Side-chain changes in a nanobody designed against a bacterial PilT domain protein

The starting design was a 119-residue nanobody (VHH), modelled against the bacterial target called PilT protein domain protein. All structures and binding effects here came from computation, and none should be taken as an experimental finding. Residues are numbered sequentially along each chain, without an antibody numbering scheme.

Target sequence: MDVVVDTNVVVSGLLFKGLPGRIVSLWKQRDIIPYVTREIVDEYIRVLTYPKFQLSGLEIEYLVYQEILPYVEIVKPLTRVHVVHDDPADDMFLHCALAGQVKTIISGDKHLLDVQAYKSISILDPADFLQKFSG

Starting design: QVQLVESGGGLVQAGGTLKLSCAASGSISSFSIMAWYRQAPGKQRELVASIFWQGSTLYADSVKGRFTISKDNAENTLYLRMNSLKPEDTAVYYCKAKLFLNMEAYNYWGQGTQVTVSS

Co-folded model of the target and the binder:
């Protein structure tokens, strides 16, 4: 199943125990395939480097090259849209989903979740996604 | 407050083996990352190996293939098995545990155990 996963879900799934960690487990098992653009990968890396996480350079390199990049499908956005009016930076996840013909975005962000759907793309939090994926 | 206590250090000849233990005063299953660091005299503390909460491991290039990090959640203990030891592995070895609360990192350190490798 093809998905786009927002930054907070990815980072939380890599670093914390909880529902986002189950999303990471699913992509490592190849049960879901996360799609990314270069902009999304750059954001994953930038957030992992935040001083508050206190990750070493070796730990960040491991997470990126061993836990993220081997599992993702990289796409180039062809269409730009302006849908997430309260947080336009989140439009990059919609650009990725459109480029990859992906129908599901997994997000914990209120602004992206408030969109609920865009065209054939559904925006779900991790709990709702996991319930639907299992059921 | 979590306490970490290292043991298993000592004097060993080059090519030898040691197993370090780090006993935690509480459950280790809640830590996001546990790690071993080392500090040789006059040098900065450096990462040796990390283990993530899902069980994934990483190693510094200088120890890869010789050292193995592991943990036992039932015994609340982190381990470092060190094979094919070299004089350059001589250092104080520290146990570290990282917990995230409210997206903030909290680090706990042991007091260290000395490893000395003679040629």
């Amino acid at each position: 199943m093809d998905v786009v996963v927002d930054t907070n879900v990815v980072v939380s799934g890599l670093l914390f125990k909880g529902l986002p960690g189950r999303i990471v487990s699913l992509w490592k098992q190849r049960d879901i395939i996360p799609y990314v653009t270069r902009e999304i990968v750059d954001e994953y890396i930038r957030v992992l480097t935040y001083p508050k996480f206190q990750l070493s350079g070796l730990e960040i390199e491991y997470l990126v090259y061993q836990e993220i990049l081997p599992y993702v499908e990289i796409v180039k956005p062809l269409t730009r849209v302006h849908v997430v009016h309260d947080d336009p930076a989140d439009d990059m996840f919609l650009h990725c989903a459109l480029a990859g013909q992906v129908k599901t975005i997994i997000s914990g962000d209120k602004h992206l979740l408030d969109v609920q759907a865009y065209k054939s793309i559904s925006i779900l939090d991790p709990a709702d996604f996991l319930q639907k994926f299992s059921g | 407050q979590v306490q970490l206590v290292e043991s298993g250090g000592g004097l060993v000849q080059a090519g030898g083996t040691l197993k370090l233990s780090c006993a935690a005063s509480g459950s280790i299953s809640s830590f996001s990352i546990m790690a071993w660091y080392r500090q040789a005299p006059g040098k900065q503390r450096e990462l040796v190996a990390s283990i993530f909460w899902q069980g994934s491991t990483l190693y510094a290039d200088s120890v890869k293939g010789r050292f193995t990090i592991s943990k036992d959640n039932a015994e609340n203990t982190l381990y470092l098995r060190m094979n094919s030891l070299k004089p350059e592995d001589t250092a104080v070895y520290y146990c570290k545990a990282k917990l995230f609360l409210n997206m903030e990192a909290y680090n706990y350190w042991g007091q260290g155990t000395q490893v000395t490798v003679s040629s």

The nanobody lay across two neighbouring parts of the target. On one side, binder CDR3 residues F100, M103 and A105 gathered around target L15, F16 and F53, while binder K98, A105 and N107 hydrogen-bonded along target K52 to Q54. On the other, binder CDR2 residues F52 and L58 covered the helical surface formed by target L58, E59, Y62 and L63, with binder S50 and S56 adding hydrogen bonds. Binder W53 and CDR1 met the target between L15 and G21. Each variant was built on, and compared with, the best design at that point, called the template.

Once A105S and N107T were introduced in CDR3, the predicted interaction weakened sharply. Binder A105 had shared a backbone hydrogen bond with target K52 and rested against F53 and Q54, while binder N107 had hydrogen-bonded to Q54. The variant could not be placed reliably, so its new contacts were unknown. Serine may have been too polar beside the target's ring, or threonine too short to reach Q54. The starting design remained the template.

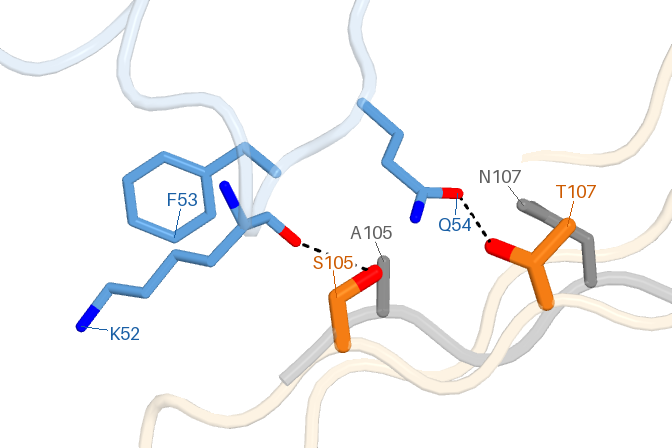
Binder changes A105S and N107T beside target K52, F53 and Q54, with old side chains in gray, new ones in orange and target residues in blue. Each close-up shows one of several predicted models, with close polar atoms joined by dashes; a bond that most other predictions lack is treated as absent in the text.

What S29D and F52R did to predicted binding was weaken it greatly, and neither was kept. Binder S29 in CDR1 had bonded to target K17 through its backbone, and binder F52 in CDR2 had lain against target E59, Y62 and L63. Aspartate near K17 and arginine near E59 might look complementary, but no dependable binding geometry emerged. Replacing a ring with a charge on a largely nonpolar surface was a plausible cause, though the changes were not separated.

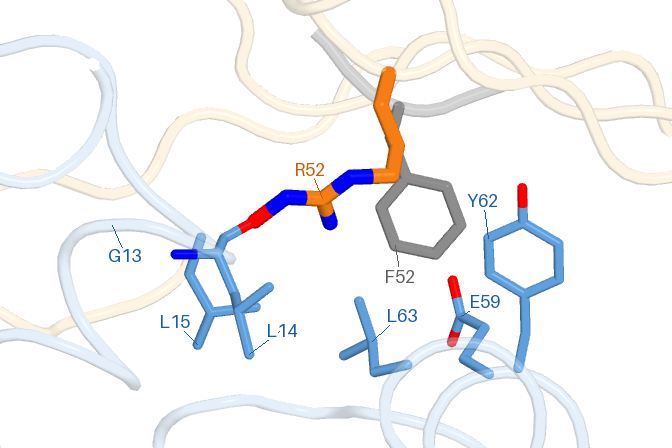
Binder F52R with target G13, L14, L15, E59, Y62 and L63.

F52I with F100I on the target: probable severe impairment. Binder F52 had covered the helix around target Y62, and F100 in CDR3 had nestled against target L15, F16 and F53. Isoleucine kept both positions hydrophobic, yet the model no longer settled on a complex. A shorter, branched side chain may have been a poor substitute for a flat ring at either site, and the pair was dropped.

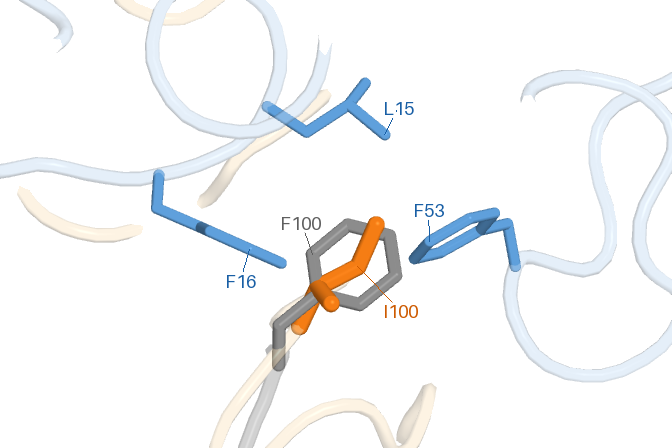
Binder F100I with target L15, F16 and F53.

In the W53I variant, the modelled interaction was weakened. The large tryptophan ring in CDR2 had spanned target F16, K17 and G21. With isoleucine there, the nanobody's position became uncertain, suggesting that this template relied on the broader surface. Tryptophan was retained.

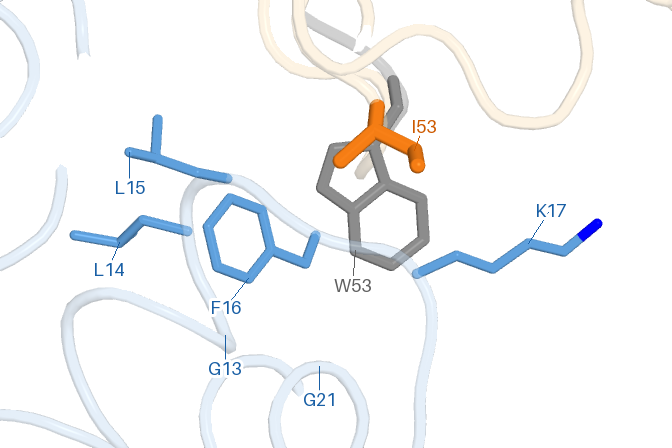
Binder W53I with target G13, L14, L15, F16, K17 and G21.

Once L58F and M103G were introduced, the computed interaction became much weaker. Binder L58 in CDR2 had leaned on target L58, E59 and Y62, and binder M103 in CDR3 on target F16 and F53. No trustworthy placement was found. Phenylalanine could have crowded the helix, while glycine removed a hydrophobic side chain and may have loosened the loop. Both were discarded.

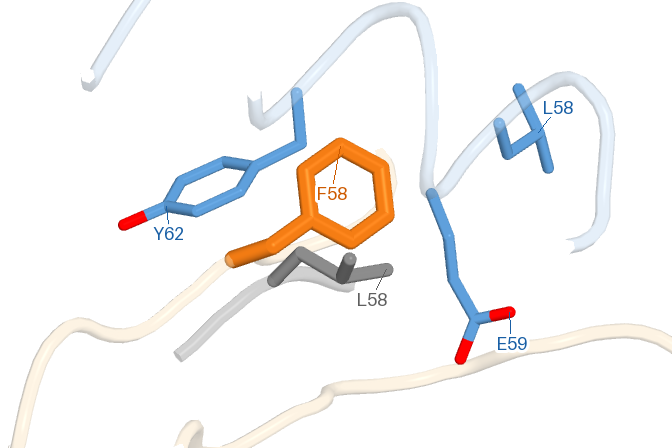
Binder L58F with target L58, E59 and Y62.

What S29A and L58Q did to expected binding was reduce it heavily, leaving the template as it was. Binder S29 had reached target K17 through its backbone, which alanine could in principle also do. Glutamine at binder position 58 put a polar amide where leucine had met target L58 and Y62. That seemed the likelier problem, but the changes came together and the complex was too uncertain to inspect.

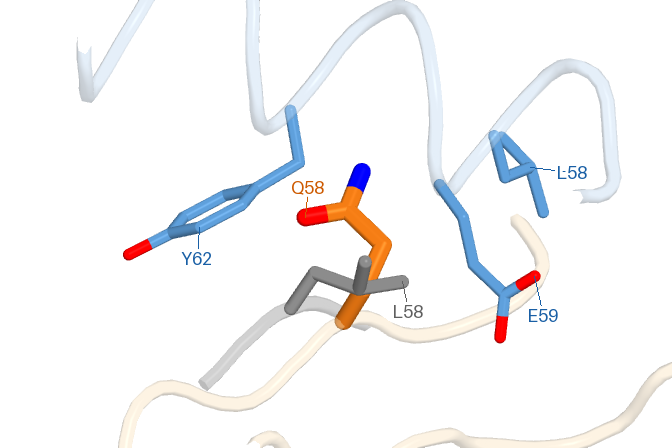
Binder L58Q with target L58, E59 and Y62.

F52L on the target: probable major impairment. This change stood alone, and it left the nanobody without a well-defined position. Leucine evidently could not replace the binder's ring against target E59, Y62 and L63. Together with the arginine and isoleucine variants, this suggested a need for aromatic shape as well as hydrophobicity. F52 stayed.

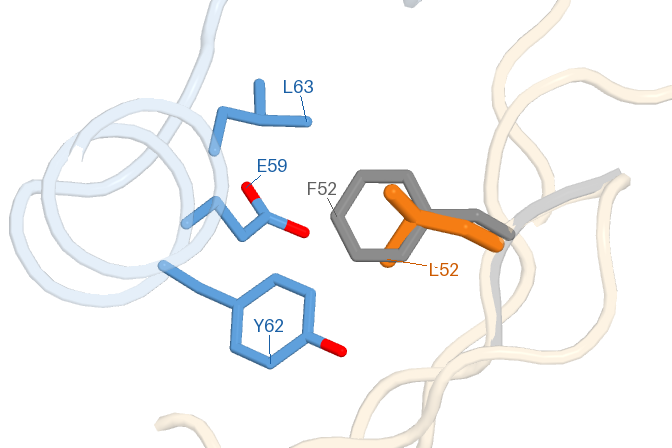
Binder F52L with target E59, Y62 and L63.

In the S32N and T57A variant, the predicted interaction was greatly strengthened. Binder N32 in CDR1 hydrogen-bonded to the backbone of target L15, as serine had, and A57 in CDR2 only grazed target Y62, as threonine had. Elsewhere, binder S50 settled against target E59, binder W53 drew away from target G21, and binder S56 lost its hydrogen bond to target K28 and its packing against Y62. These shifts did not explain so large a gain, and neither change could be credited alone. The variant became the template.

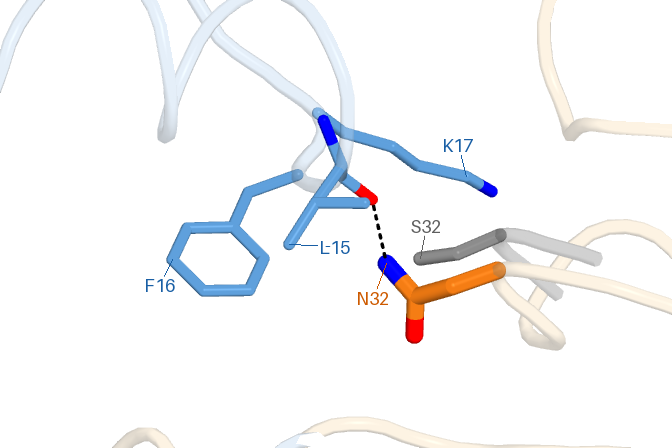
Binder S32N with target L15, F16 and K17.

Once A57T and M103G were introduced, modelled binding fell steeply. The restored threonine still only brushed target Y62. Binder M103 had pressed against target F16 and F53, whereas glycine made only glancing contact with those rings and K52. Lost hydrophobic cover was a reasonable explanation, although the reversal at position 57 may have contributed. The template kept A57 and M103.

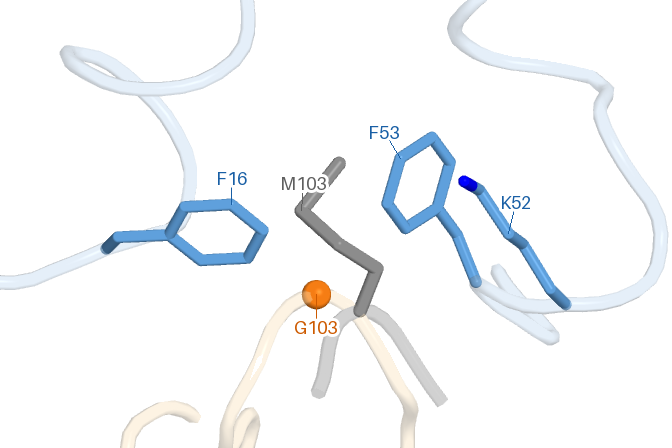
Binder M103G with target F16, K52 and F53.

What F100L did to predicted binding was weaken it considerably. Leucine in CDR3 touched target L15, F16 and F53 just as phenylalanine had, so the list of neighbours did not account for the loss. Presumably a ring filled the space between the target's aromatic side chains more closely. F100 was kept.

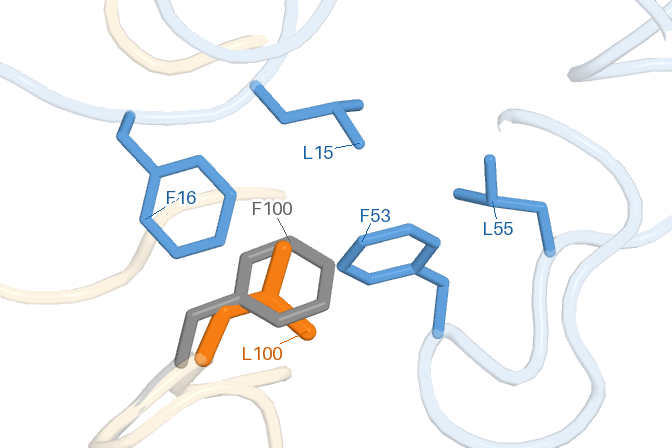
Binder F100L with target L15, F16, F53 and L55.

F52L with L58M on the target: probable severe impairment. Both binder positions had faced the helix bearing target E59 and Y62, and the model could not locate the altered nanobody with any assurance. Since F52L alone had done similar damage to the starting design, the result said little about methionine. Neither change was adopted.

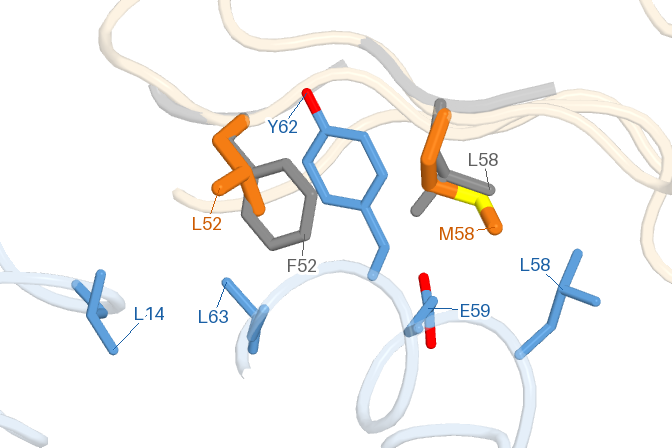
Binder L58M and F52L with target L14, L58, E59, Y62 and L63.

In the L58M and L101V variant, the computed interaction was strengthened. Binder M58 lay against target L58 and Y62, though leucine's contact with E59 was absent in this model. Position 101 in CDR3 had no persistent contact with the target as either leucine or valine. Flexible methionine may have fitted the helix better, or valine may have influenced the loop's shape, but the contacts did not settle which. Both entered the template.

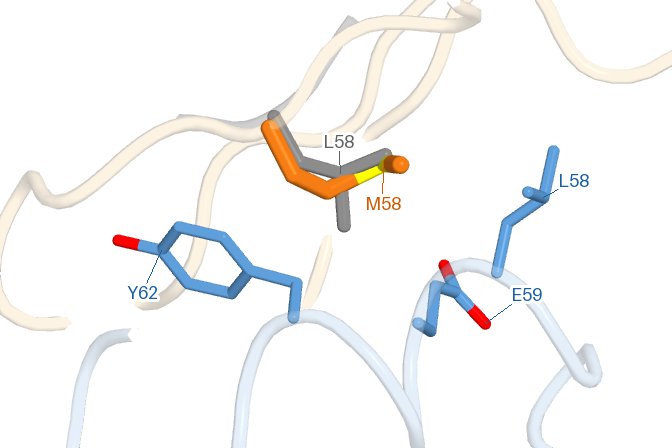
Binder L58M with target L58, E59 and Y62.

Once A57T and M58A were introduced, the expected interaction weakened markedly. Binder A58 still touched target Y62 but no longer reached target L58. Threonine again skimmed Y62, and binder S56 regained its packing there without making up the loss. Position 58 appeared to need a longer nonpolar side chain, although the return of threonine confounded the comparison. The template was unchanged.

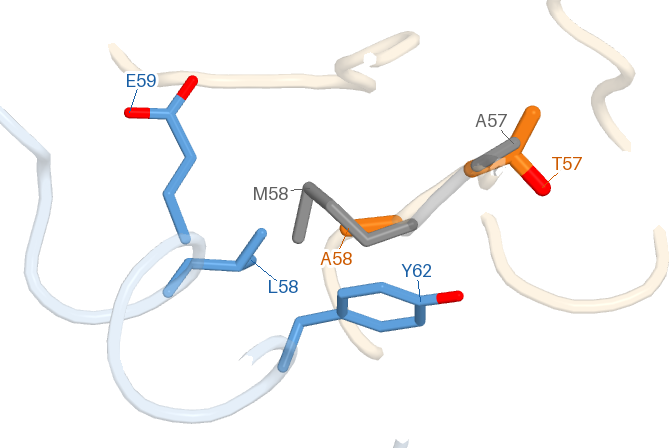
Binder M58A and A57T with target L58, E59 and Y62.

What W53I did to predicted binding, on this template, was strengthen it, and the change was carried forward. Isoleucine rested on target F16 and K17, the same residues tryptophan had been touching. In the starting design, where this change had hurt, tryptophan also reached target G21, a contact lost when S32N and T57A arrived. The large ring may have become dispensable, though the contacts did not show why isoleucine was preferable.

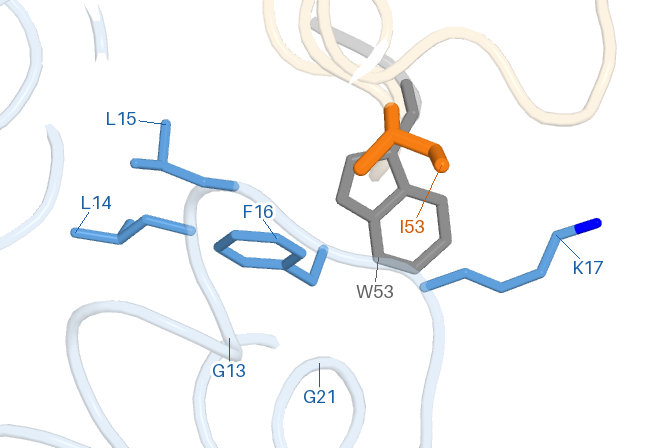
Binder W53I with target G13, L14, L15, F16, K17 and G21.

N32S with F100M on the target: probable major impairment. Binder S32 preserved the hydrogen bond to the backbone of target L15 and also packed against that residue, while binder S56 picked up a hydrogen bond to target E67. Binder M100 met target F16 and F53 but lost L15. This fitted the preference for a ring suggested by F100L, though removing asparagine may also have mattered. Both changes were rejected.

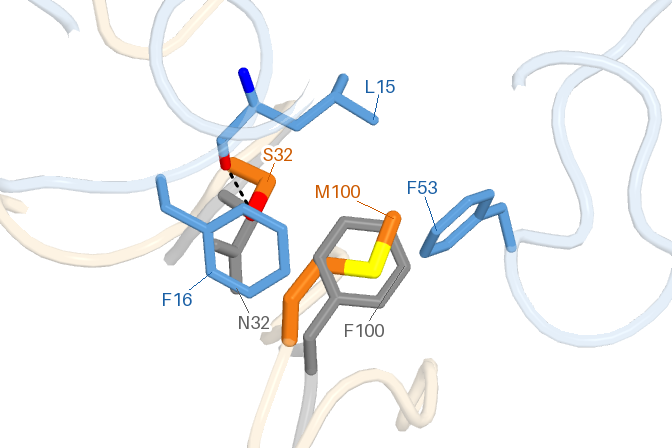
Binder F100M and N32S with target L15, F16 and F53.

The best design overall carried S32N, W53I, T57A, L58M and L101V. It was predicted to bind far better than the starting design, with a confidently modelled interface. In that model, binder F52 also reached target L15, and binder M58 touched target E59 as well as L58 and Y62.

Final design: QVQLVESGGGLVQAGGTLKLSCAASGSISSFNIMAWYRQAPGKQRELVASIFIQGSAMYADSVKGRFTISKDNAENTLYLRMNSLKPEDTAVYYCKAKLFVNMEAYNYWGQGTQVTVSS

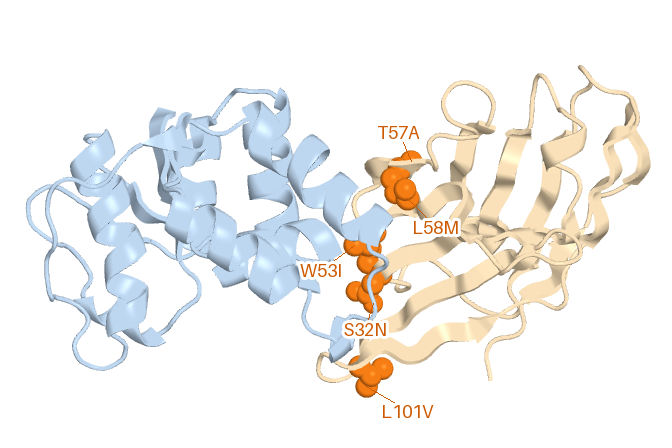
The whole final complex, with the target in pale blue, the binder in pale orange and the side chains that differ from the start as orange spheres.

For this target, the predictions favored hydrophobic cover of two patches, each centred on a binder phenylalanine. Target L15, F16 and F53 were best met by F100, supported by M103. The helix carrying target L58, E59, Y62 and L63 was best met by F52, with a long, nonaromatic hydrophobic residue such as methionine at binder position 58. Around these, the favored design kept hydrogen bonds from binder N32 to target L15, from binder S50 to target E59, and from binder K98, A105 and N107 to target K52 through Q54. It also had alanine at binder position 57 and valine at 101, whose separate contributions remained unknown.

The predictions argued most clearly against leucine in place of either phenylalanine. On the weaker evidence of paired changes, they also disfavored other nonaromatic residues at those two positions, glycine at 103, alanine, glutamine or phenylalanine at 58, and A105S combined with N107T. Binder position 53 suited a hydrophobic side chain against target F16 and K17, but its preferred size depended on the rest of the design, with isoleucine favored only on the later template.